User: What surface does this minibinder cover? Its target is an N-hydroxyarylamine O-acetyltransferase from Bacillaceae, possibly just one domain.

Target: MNIEKYLKRINIKQMQVNFHSLQSLQRNHMHQIPFENLDILKKRWIELDLEKMYAKIIENKRGGLCFELNPLFNWLLTQIGFTTVMVTGTVAIDEKNWGKENTHLTNLVEFEGKTYLTDVGFGNSSQTPIPLSGEIVDDGFHRYRIAHRSNDMYDLQQAVGNDTWKTQIRFSTAPRTLAEYEPLSSFVQTHPNSPFTNHTIVTIATNHGRITLTDDSLVITQHHHKNVFDVNDDEWNHLYNSYF

Starting binder, 73 residues: MKKLFTIPTKTETLSPEILAILASLFKKHGNLKEAIEALEKEIASYPDDEENEAYRNQLQAVLNFLKKMEKAQ

Backbone model:
């Protein structure tokens, strides 16, 4: 596994260990590497092995799921000299409903006495590190904050309209390993009720918002609007190769 | 590509999973009223049990969004 190849894959030429570099690493990672579930739909088992993730994502220029993108990013950050741990959380479906517990795998980075959620593997996540101390951050598209709940539990929240905050992920600060995550990855990859076993999702952040390709649609987000276009089978591969 | 619809981003956050279901419904039915009616029928066709709970919740979230769009017309 090679740091310079990884940095080239995400269009980063030179780095120092500072907060601006952390912001650039996260943002460029999210702009260059899509979130995708294509291997799951092709029934290709995804092993929790960093060298295989590196070969797929960096060498073969694919995307991946949270449990590929975030562990690989954790490795990069550690090699550069950042202090980071992996943690798990639960994704909110809506105001009352939750996904399967602890199936989201993400990163916390410690820097200059502060802890930041630094996630490159949530298909609709902030493009900038978010402090656990609760300050509101704006990534150019949405405002985010982290609210402490109890003990080691925190909520990532996104602003919706004026003064309304919606929880996206409830997470623990307890460090987790890939080995501890393995049973959860089996659920994500194989269970009929997993969000990733039934529909194609490929999504990437852009300078103007986001582009998402599904089985039969292309969604282009530009600041204030999502435009949804019909995609025929004949067009799908061309669009995938053009945007991803 | 044919544009199916536009969603404002300031007041709604939609996961890619929900967007995929929504796009499929509009492609199949072509208008908002028919998409809502079809989705209500599909939700009603699933047993109210633990095996189907997660999928019913996803469909219900899509239905709630479609009904918001209908009121905004």
């Amino acid at each position: 596994m090679n740091i310079e190849k990884y940095l080239k894959r995400i269009n980063i030429k030179q780095m120092q260990v500072n907060f601006h570099s952390l912001q650039s690493l996260q943002r460029n990672h999210m702009h260059q590497i899509p979130f995708e579930n294509l291997d799951i739909l092709k029934k290709r088992w995804i092993e929790l092995d960093l060298e295989k993730m590196y070969a797929k994502i960096i060498e073969n220029k694919r995307g991946g799921l949270c449990f590929e993108l975030n562990p690989l990013f954790n490795w990069l950050l550690t090699q550069i000299g950042f202090t980071t741990v992996m943690v798990t959380g639960t994704v909110a479906i809506d105001e009352k409903n939750w996904g399967k517990e602890n199936t989201h795998l993400t990163n916390l980075v410690e820097f200059e006495g502060k802890t930041y959620l630094t996630d490159v593997g949530f298909g609709n996540s902030s493009q900038t590190p978010i402090p656990l101390s609760g300050e509101i951050v704006d990534d150019g598209f949405h405002r985010y904050r982290i609210a402490h709940r109890s003990n080691d539990m925190y909520d990532l929240q996104q602003a919706v309209g004026n003064d309304t905050w919606k929880t996206q992920i409830r997470f623990s600060t307890a460090p987790r390993t890939l080995a501890e995550y393995e049973p959860l990855s089996s659920f994500v990859q194989t269970h009929p009720n997993s969000p990733f076993t039934n529909h194609t999702i490929v999504t990437i952040a852009t300078n103007h918002g986001r582009i998402t390709l599904t089985d039969d649609s292309l969604v282009i987000t530009q600041h204030h609007h999502k435009n949804v276009f019909d995609v025929n089978d004949d067009e799908w591969n061309h669009l995938y190769n053009s945007y991803f | 590509m044919k544009k199916l619809f536009t969603i404002p981003t300031k007041t709604e956050t939609l996961s890619p999973e929900i967007l995929a279901i929504l796009a499929s419904l509009f492609k199949k039915h072509g208008n908002l009223k028919e998409a809502i009616e079809a989705l209500e029928k599909e939700i009603a066709s699933y047993p109210d049990d633990e095996e189907n709970e997660a999928y019913r919740n996803q469909l219900q979230a899509v239905l709630n969004f479609l009904k918001k769009m209908e009121k905004a017309q």

Reply: The site spans several target strands, neighbouring loops and a few helix residues, mixing hydrophobic and charged side chains. All structures and binding effects here are computed, so however believable they seem, none is measured. The starting binder has no reliably placed pose. Each step is compared with the parent sequence, the best design so far.

User: What happens with binder edits Met1 to Ile and Glu51 to Leu?

Reply: The predicted effect is negative, so neither is kept. Ile adds branching in the opening loop, and Leu removes a charge from helix 3. Neither design docks convincingly, so contacts cannot explain the result.

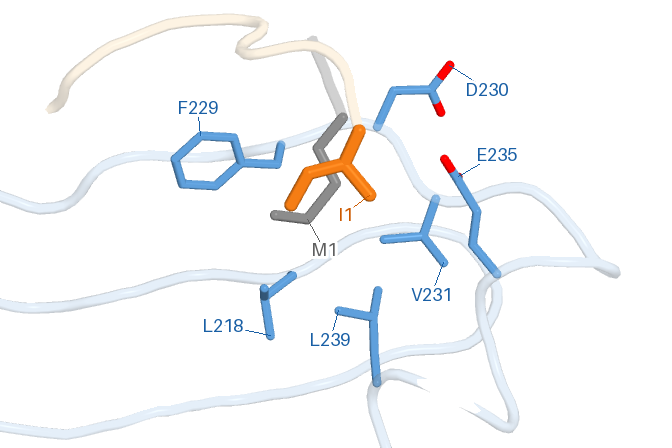
Met1 to Ile is shown near target Leu218, Phe229 and Leu239, with the old side chain gray, the new one orange and target residues blue. In every panel, a dashed line is a polar contact in that particular model; the description keeps to bonds found in a majority of the models.

User: And Leu19 to Asp with Asn57 to Gly?

Reply: This step brings a predicted gain, and both edits enter the parent sequence. The binder now has a defined pose, where Asp19 in helix 1 rests against target Val219 and Lys226 and forms a salt bridge with the lysine. Gly57 in helix 3 only grazes target Ile93 and Asn97. The charge pair, which leucine cannot make, is a plausible cause, though neither edit is tested alone.

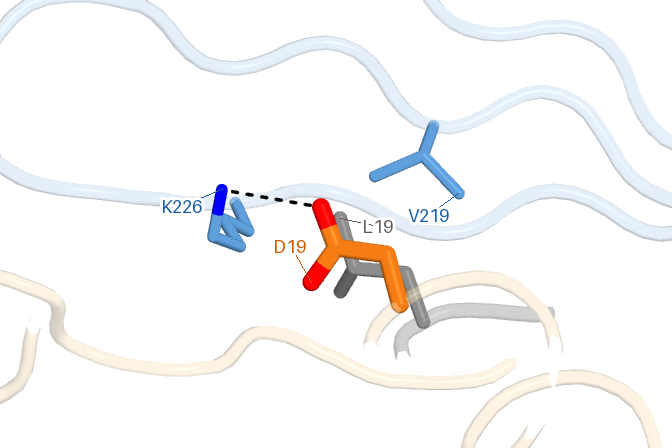
Leu19 to Asp is shown with target Val219 and Lys226.

User: What about Met1 to Lys, Lys3 to Arg, Leu14 to Lys and Tyr55 to Val?

Reply: They give a predicted loss and are dropped. In the parent sequence, Met1 nestles against target Leu218, Phe229 and Leu239, and Lys3 in strand 1 hydrogen-bonds to target Asn227. Loop residue Leu14 meets target Lys226, and Tyr55 in helix 3 meets target Asn193. The variant has no dependable pose. Lysines may suit neither the hydrophobic patch nor a positive neighbour, but any of the edits could contribute.

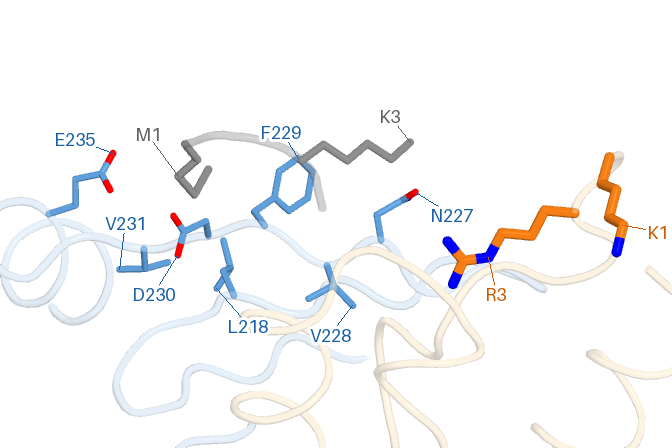
Met1 to Lys and Lys3 to Arg are overlaid on the earlier design's pose, near target Leu218, Asn227 and Phe229.

User: How do Lys2 to Arg, Thr6 to Ser, Pro8 to Asp and Ala54 to Val fare?

Reply: The predicted gain is large, and all four carry forward. In strand 1, Arg2 keeps the backbone hydrogen bond to target Asp230 and adds a salt bridge. Ser6 still bonds to target Asn227 but no longer leans on target His225, while Asp8, like the proline, hardly reaches the target. In helix 3, the bulkier Val54 extends alanine's contact with target Gly99 to Lys100. The added charge pairing and packing may both help.

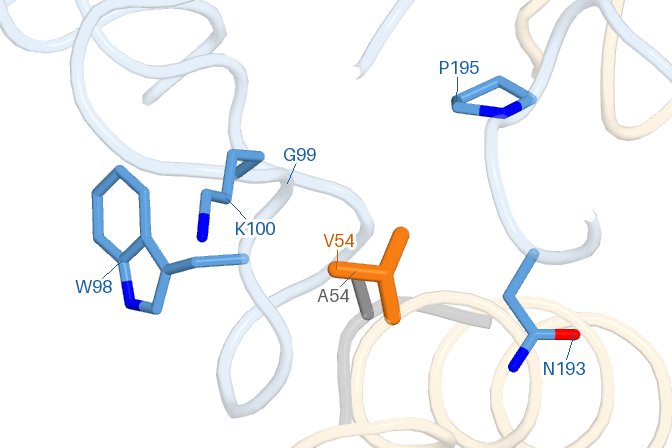
Ala54 to Val is shown with target Trp98, Gly99 and Lys100.

User: What does Arg2 to Lys do alongside Thr9 to Val?

Reply: The predicted effect is neutral, and the parent sequence stands. Lys2 gives up the salt bridge to target Asp230. In the binder's loop, Val9 lacks threonine's hydroxyl bond to the backbone of target His224, but keeps the backbone pairing and adds packing there. Either the lost interactions matter little or the packing compensates.

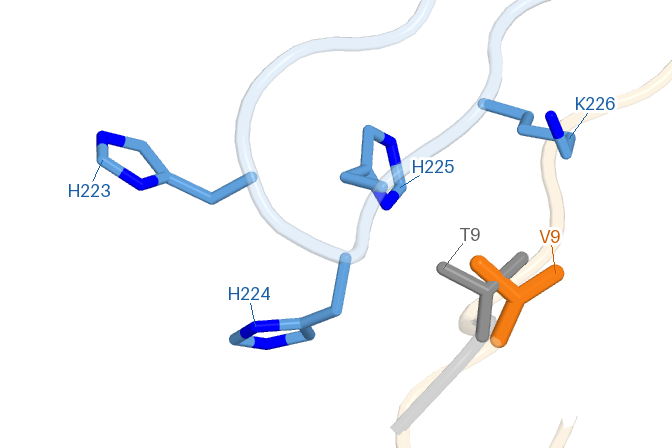
Thr9 to Val is shown with target His224 and Lys226.

User: And Glu12 to Ala with Gln58 to Tyr?

Reply: The predicted effect is positive, so both are kept. Loop residue 12 surrenders its salt bridge to target Lys166. In helix 3, Tyr58 meets target Ile93 and Pro195 as glutamine does, but its ring may cover these nonpolar groups better. Elsewhere, binder Glu17, Ala20 and Val54 gain contacts with target Pro195, Ile201 and Phe187 respectively, suggesting a closer fit from the two edits together.

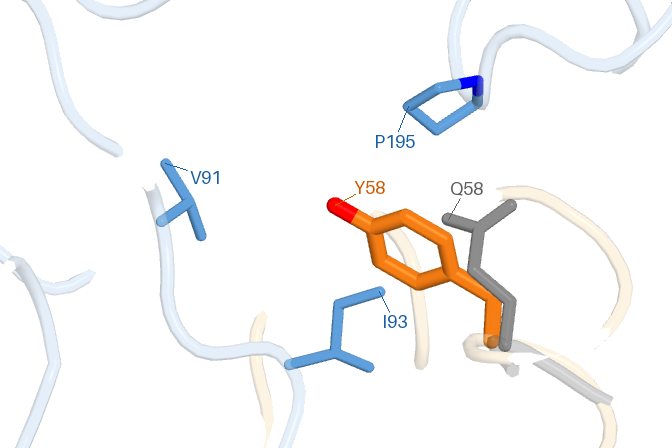
Gln58 to Tyr is shown with target Val91, Ile93 and Pro195.

User: What comes of Ser6 to Thr, Ile7 to Glu, Thr9 to His and Val54 to Gln?

Reply: A large predicted loss follows, and none is retained. Binder position 6 loses its hydrogen bond to target Asn227, while positions 7 and 9 lose backbone pairing with target Lys226 and His224. Gln54 bonds to the backbone of target Lys100 but lacks valine's hydrophobic contact with target Phe187. Partial unzipping of the binder's strand probably outweighs the new contacts.

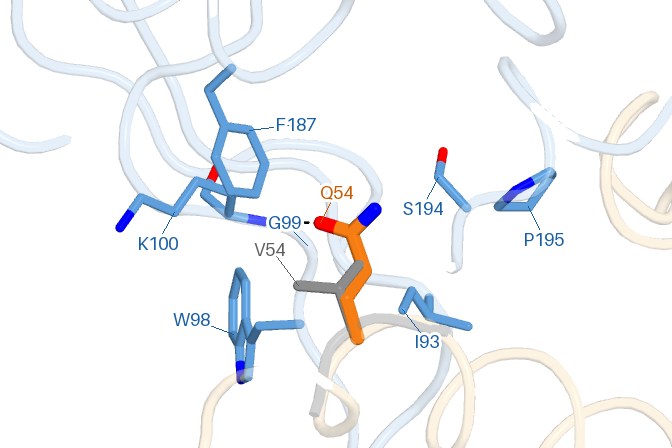
Val54 to Gln is shown with target Gly99, Lys100 and Phe187.

User: How about Leu4 to Phe and Phe5 to Trp?

Reply: The prediction is essentially unchanged, so the parent sequence stays. Both strand positions keep their backbone bonds and packing with target Val228, and position 4 still touches target Phe229 and Asp230. The larger rings find no new partners, which may be why they add nothing.

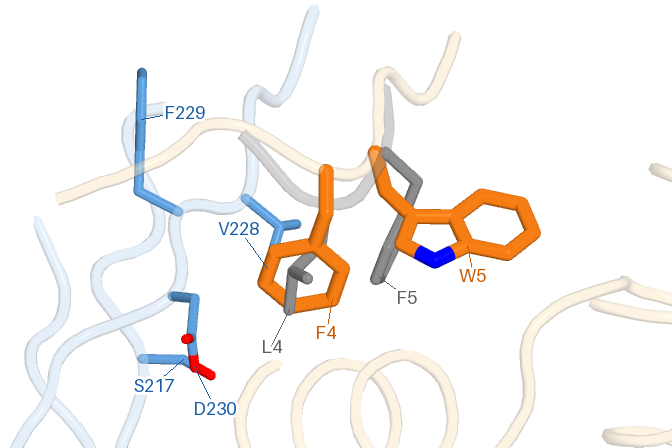
Leu4 to Phe and Phe5 to Trp are shown with target Val228, Phe229 and Asp230.

User: And Arg2 to Lys with Lys10 to Thr?

Reply: Neither gain nor loss is predicted, and both edits are set aside. Lys2 preserves the backbone bond to target Asp230. In the loop, Thr10 turns a glancing contact with target Gly161 into a backbone hydrogen bond, while binder Lys27 loses packing with target Asp230. Lysine again appears to serve about as well as arginine at position 2.

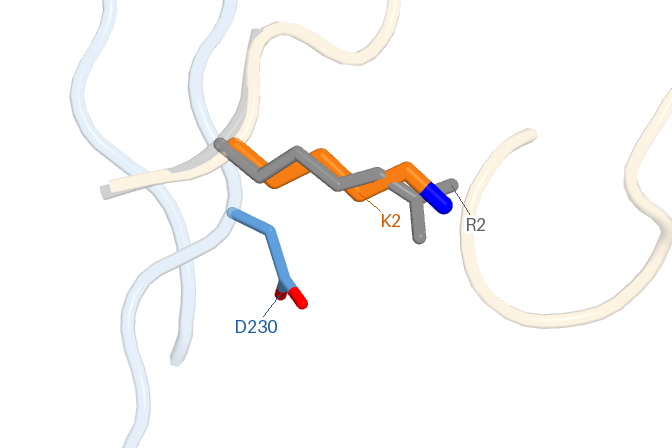
Arg2 to Lys is shown with target Asp230.

User: What about Arg2 to Gly and Lys27 to Arg?

Reply: The predicted effect is again neutral, with no update to the parent sequence. Even glycine maintains the backbone bond to target Asp230, suggesting that position 2 works mainly through its main chain. In helix 1, Arg27 conserves lysine's charge and its salt bridges to target Asp216 and Asp230.

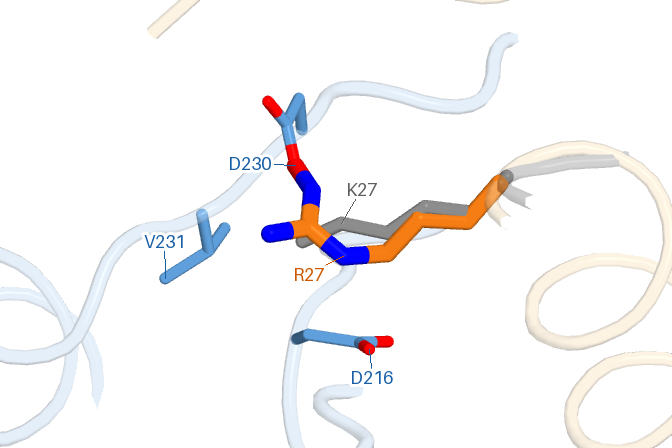
Lys27 to Arg is shown with target Asp216 and Asp230.

User: How do Tyr58 to Phe and Lys68 to Glu fare?

Reply: They produce a predicted loss and are discarded. Phe58 still lies against target Ile93 and Pro195, but the contacts recently gained by binder Glu17, Ala20 and Val54 disappear. In helix 3, Glu68 removes a positive charge near target Lys166, yet finds no lasting partner. Tyrosine's hydroxyl may help seat the binder, although this step cannot separate the edits.

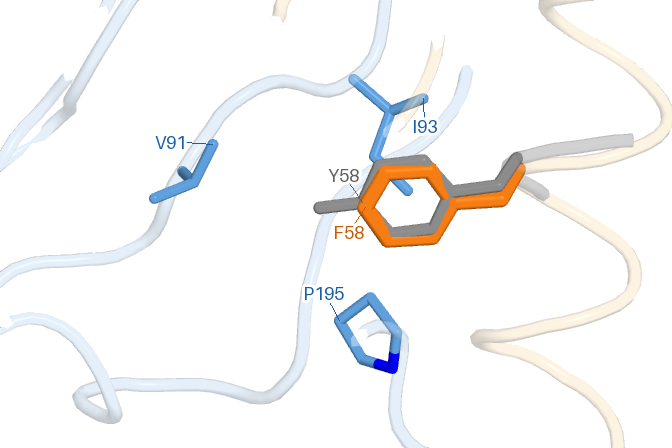
Tyr58 to Phe is shown with target Val91, Ile93 and Pro195.

User: And Leu14 to Asn with Asn52 to Ser?

Reply: The predicted effect is negative, so the parent sequence holds. Leu14 packs against target Lys226, whereas the polar Asn14 merely brushes it. In helix 3, the shorter Ser52 loses asparagine's hydrogen bond to target Asn193. Either missing contact could account for this.

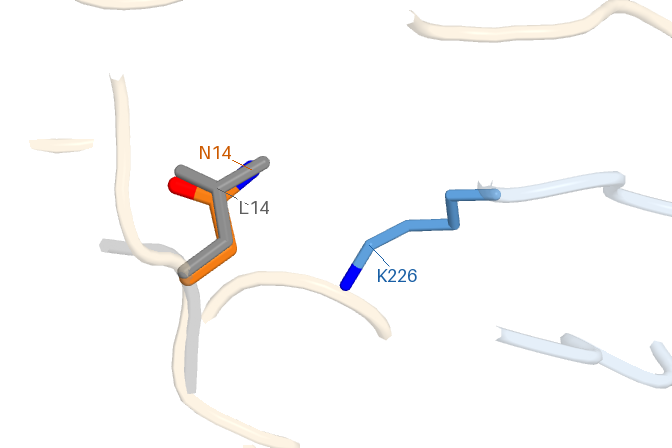
Leu14 to Asn is shown with target Lys226.

User: What happens with Met1 to Gln and Tyr58 to Lys?

Reply: The predicted loss is large, and neither carries forward. Gln1 still touches target Phe229 and Leu239, but loses methionine's contacts with target Leu218, Val231 and Glu235. Lys58 reaches target Ile93 but not Pro195, and binder Ala20 and Val54 lose packing too. Both edits put more polar groups on hydrophobic surfaces, a likely cost.

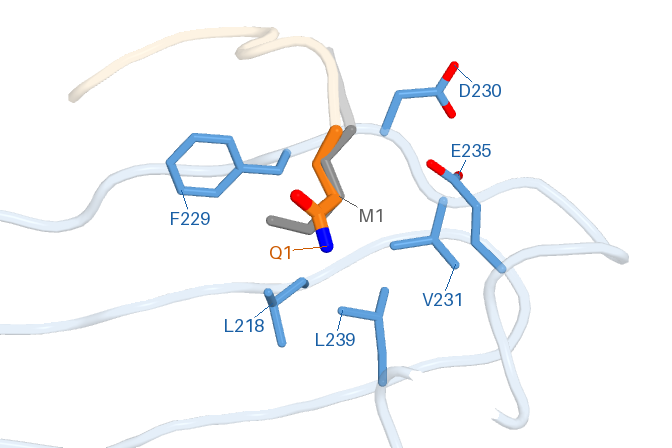
Met1 to Gln is shown with target Leu218, Phe229, Val231 and Leu239.

User: How about Asp19 to Tyr and Glu51 to Arg?

Reply: This step also gives a large predicted loss and is rejected. In the parent sequence, Asp19 pairs with target Lys226 and the backbone of Glu51 bonds to target Asn193. The variant cannot be placed with confidence. Leucine and tyrosine at position 19 both accompany uncertain poses, which points toward the salt bridge, though the charge reversal at 51 may contribute.

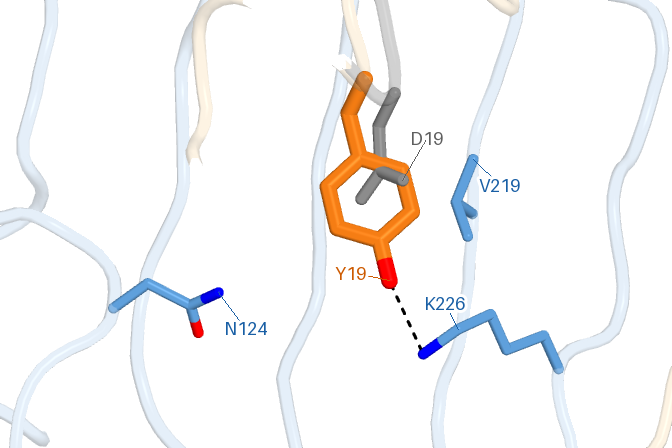
Asp19 to Tyr is shown with target Asn124, Val219 and Lys226.

User: And Phe5 to Gln with Ser24 to Glu?

Reply: There is a predicted gain, and both join the parent sequence. Gln5 keeps the backbone bond to target Val228 without the ring's packing. In helix 1, Glu24 only skims target His199, as serine does. The contacts do not explain this gain.

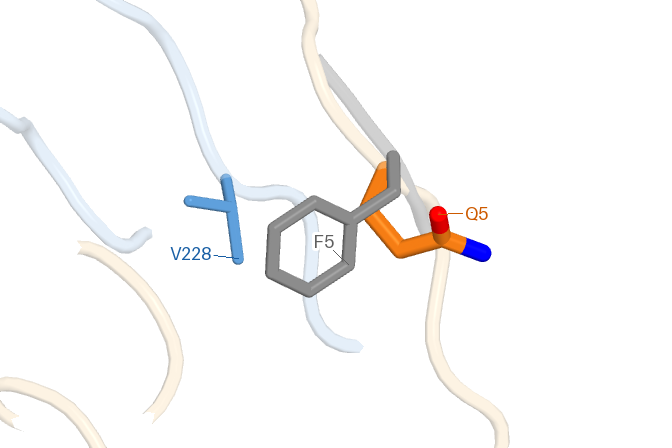
Phe5 to Gln is shown with target Val228.

User: Which design is best overall?

Reply: The one from that step, with a confidently modelled interface and a large predicted gain over the start.

Its sequence: MRKLQSIDTKTATLSPEIDAILAELFKKHGNLKEAIEALEKEIASYPDDEENEVYRGYLQAVLNFLKKMEKAQ

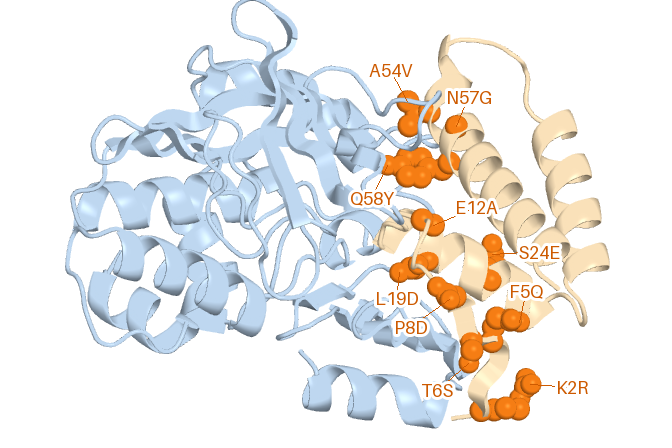
The whole final complex shows the target in pale blue and the binder in pale orange, with side chains that differ from the start as orange spheres.

User: So what does this target want from a binder?

Reply: The predictions favor a binder strand and adjoining loop whose positions 2, 4, 5, 7 and 9 pair backbone to backbone with target Asp230, Val228, Lys226 and His224. Side chains can vary at 2, 4 and 5, and extra bulk at 4 and 5 brings no predicted benefit.

Around that pairing, they favor methionine at binder position 1 for the hydrophobic patch around target Phe229, and leucine at 14 and aspartate at 19 for target Lys226. Either lysine or arginine at 27 complements target Asp216 and Asp230. In helix 3, they favor asparagine at 52 beside target Asn193, valine at 54 near target Phe187, and tyrosine at 58 over target Ile93 and Pro195.

Because the edits come in groups, these individual preferences are inferences. The predictions disfavor variants that break the strand pairing, remove the acid at 19, or put charged or amide side chains at packing positions 1, 14, 54 and 58.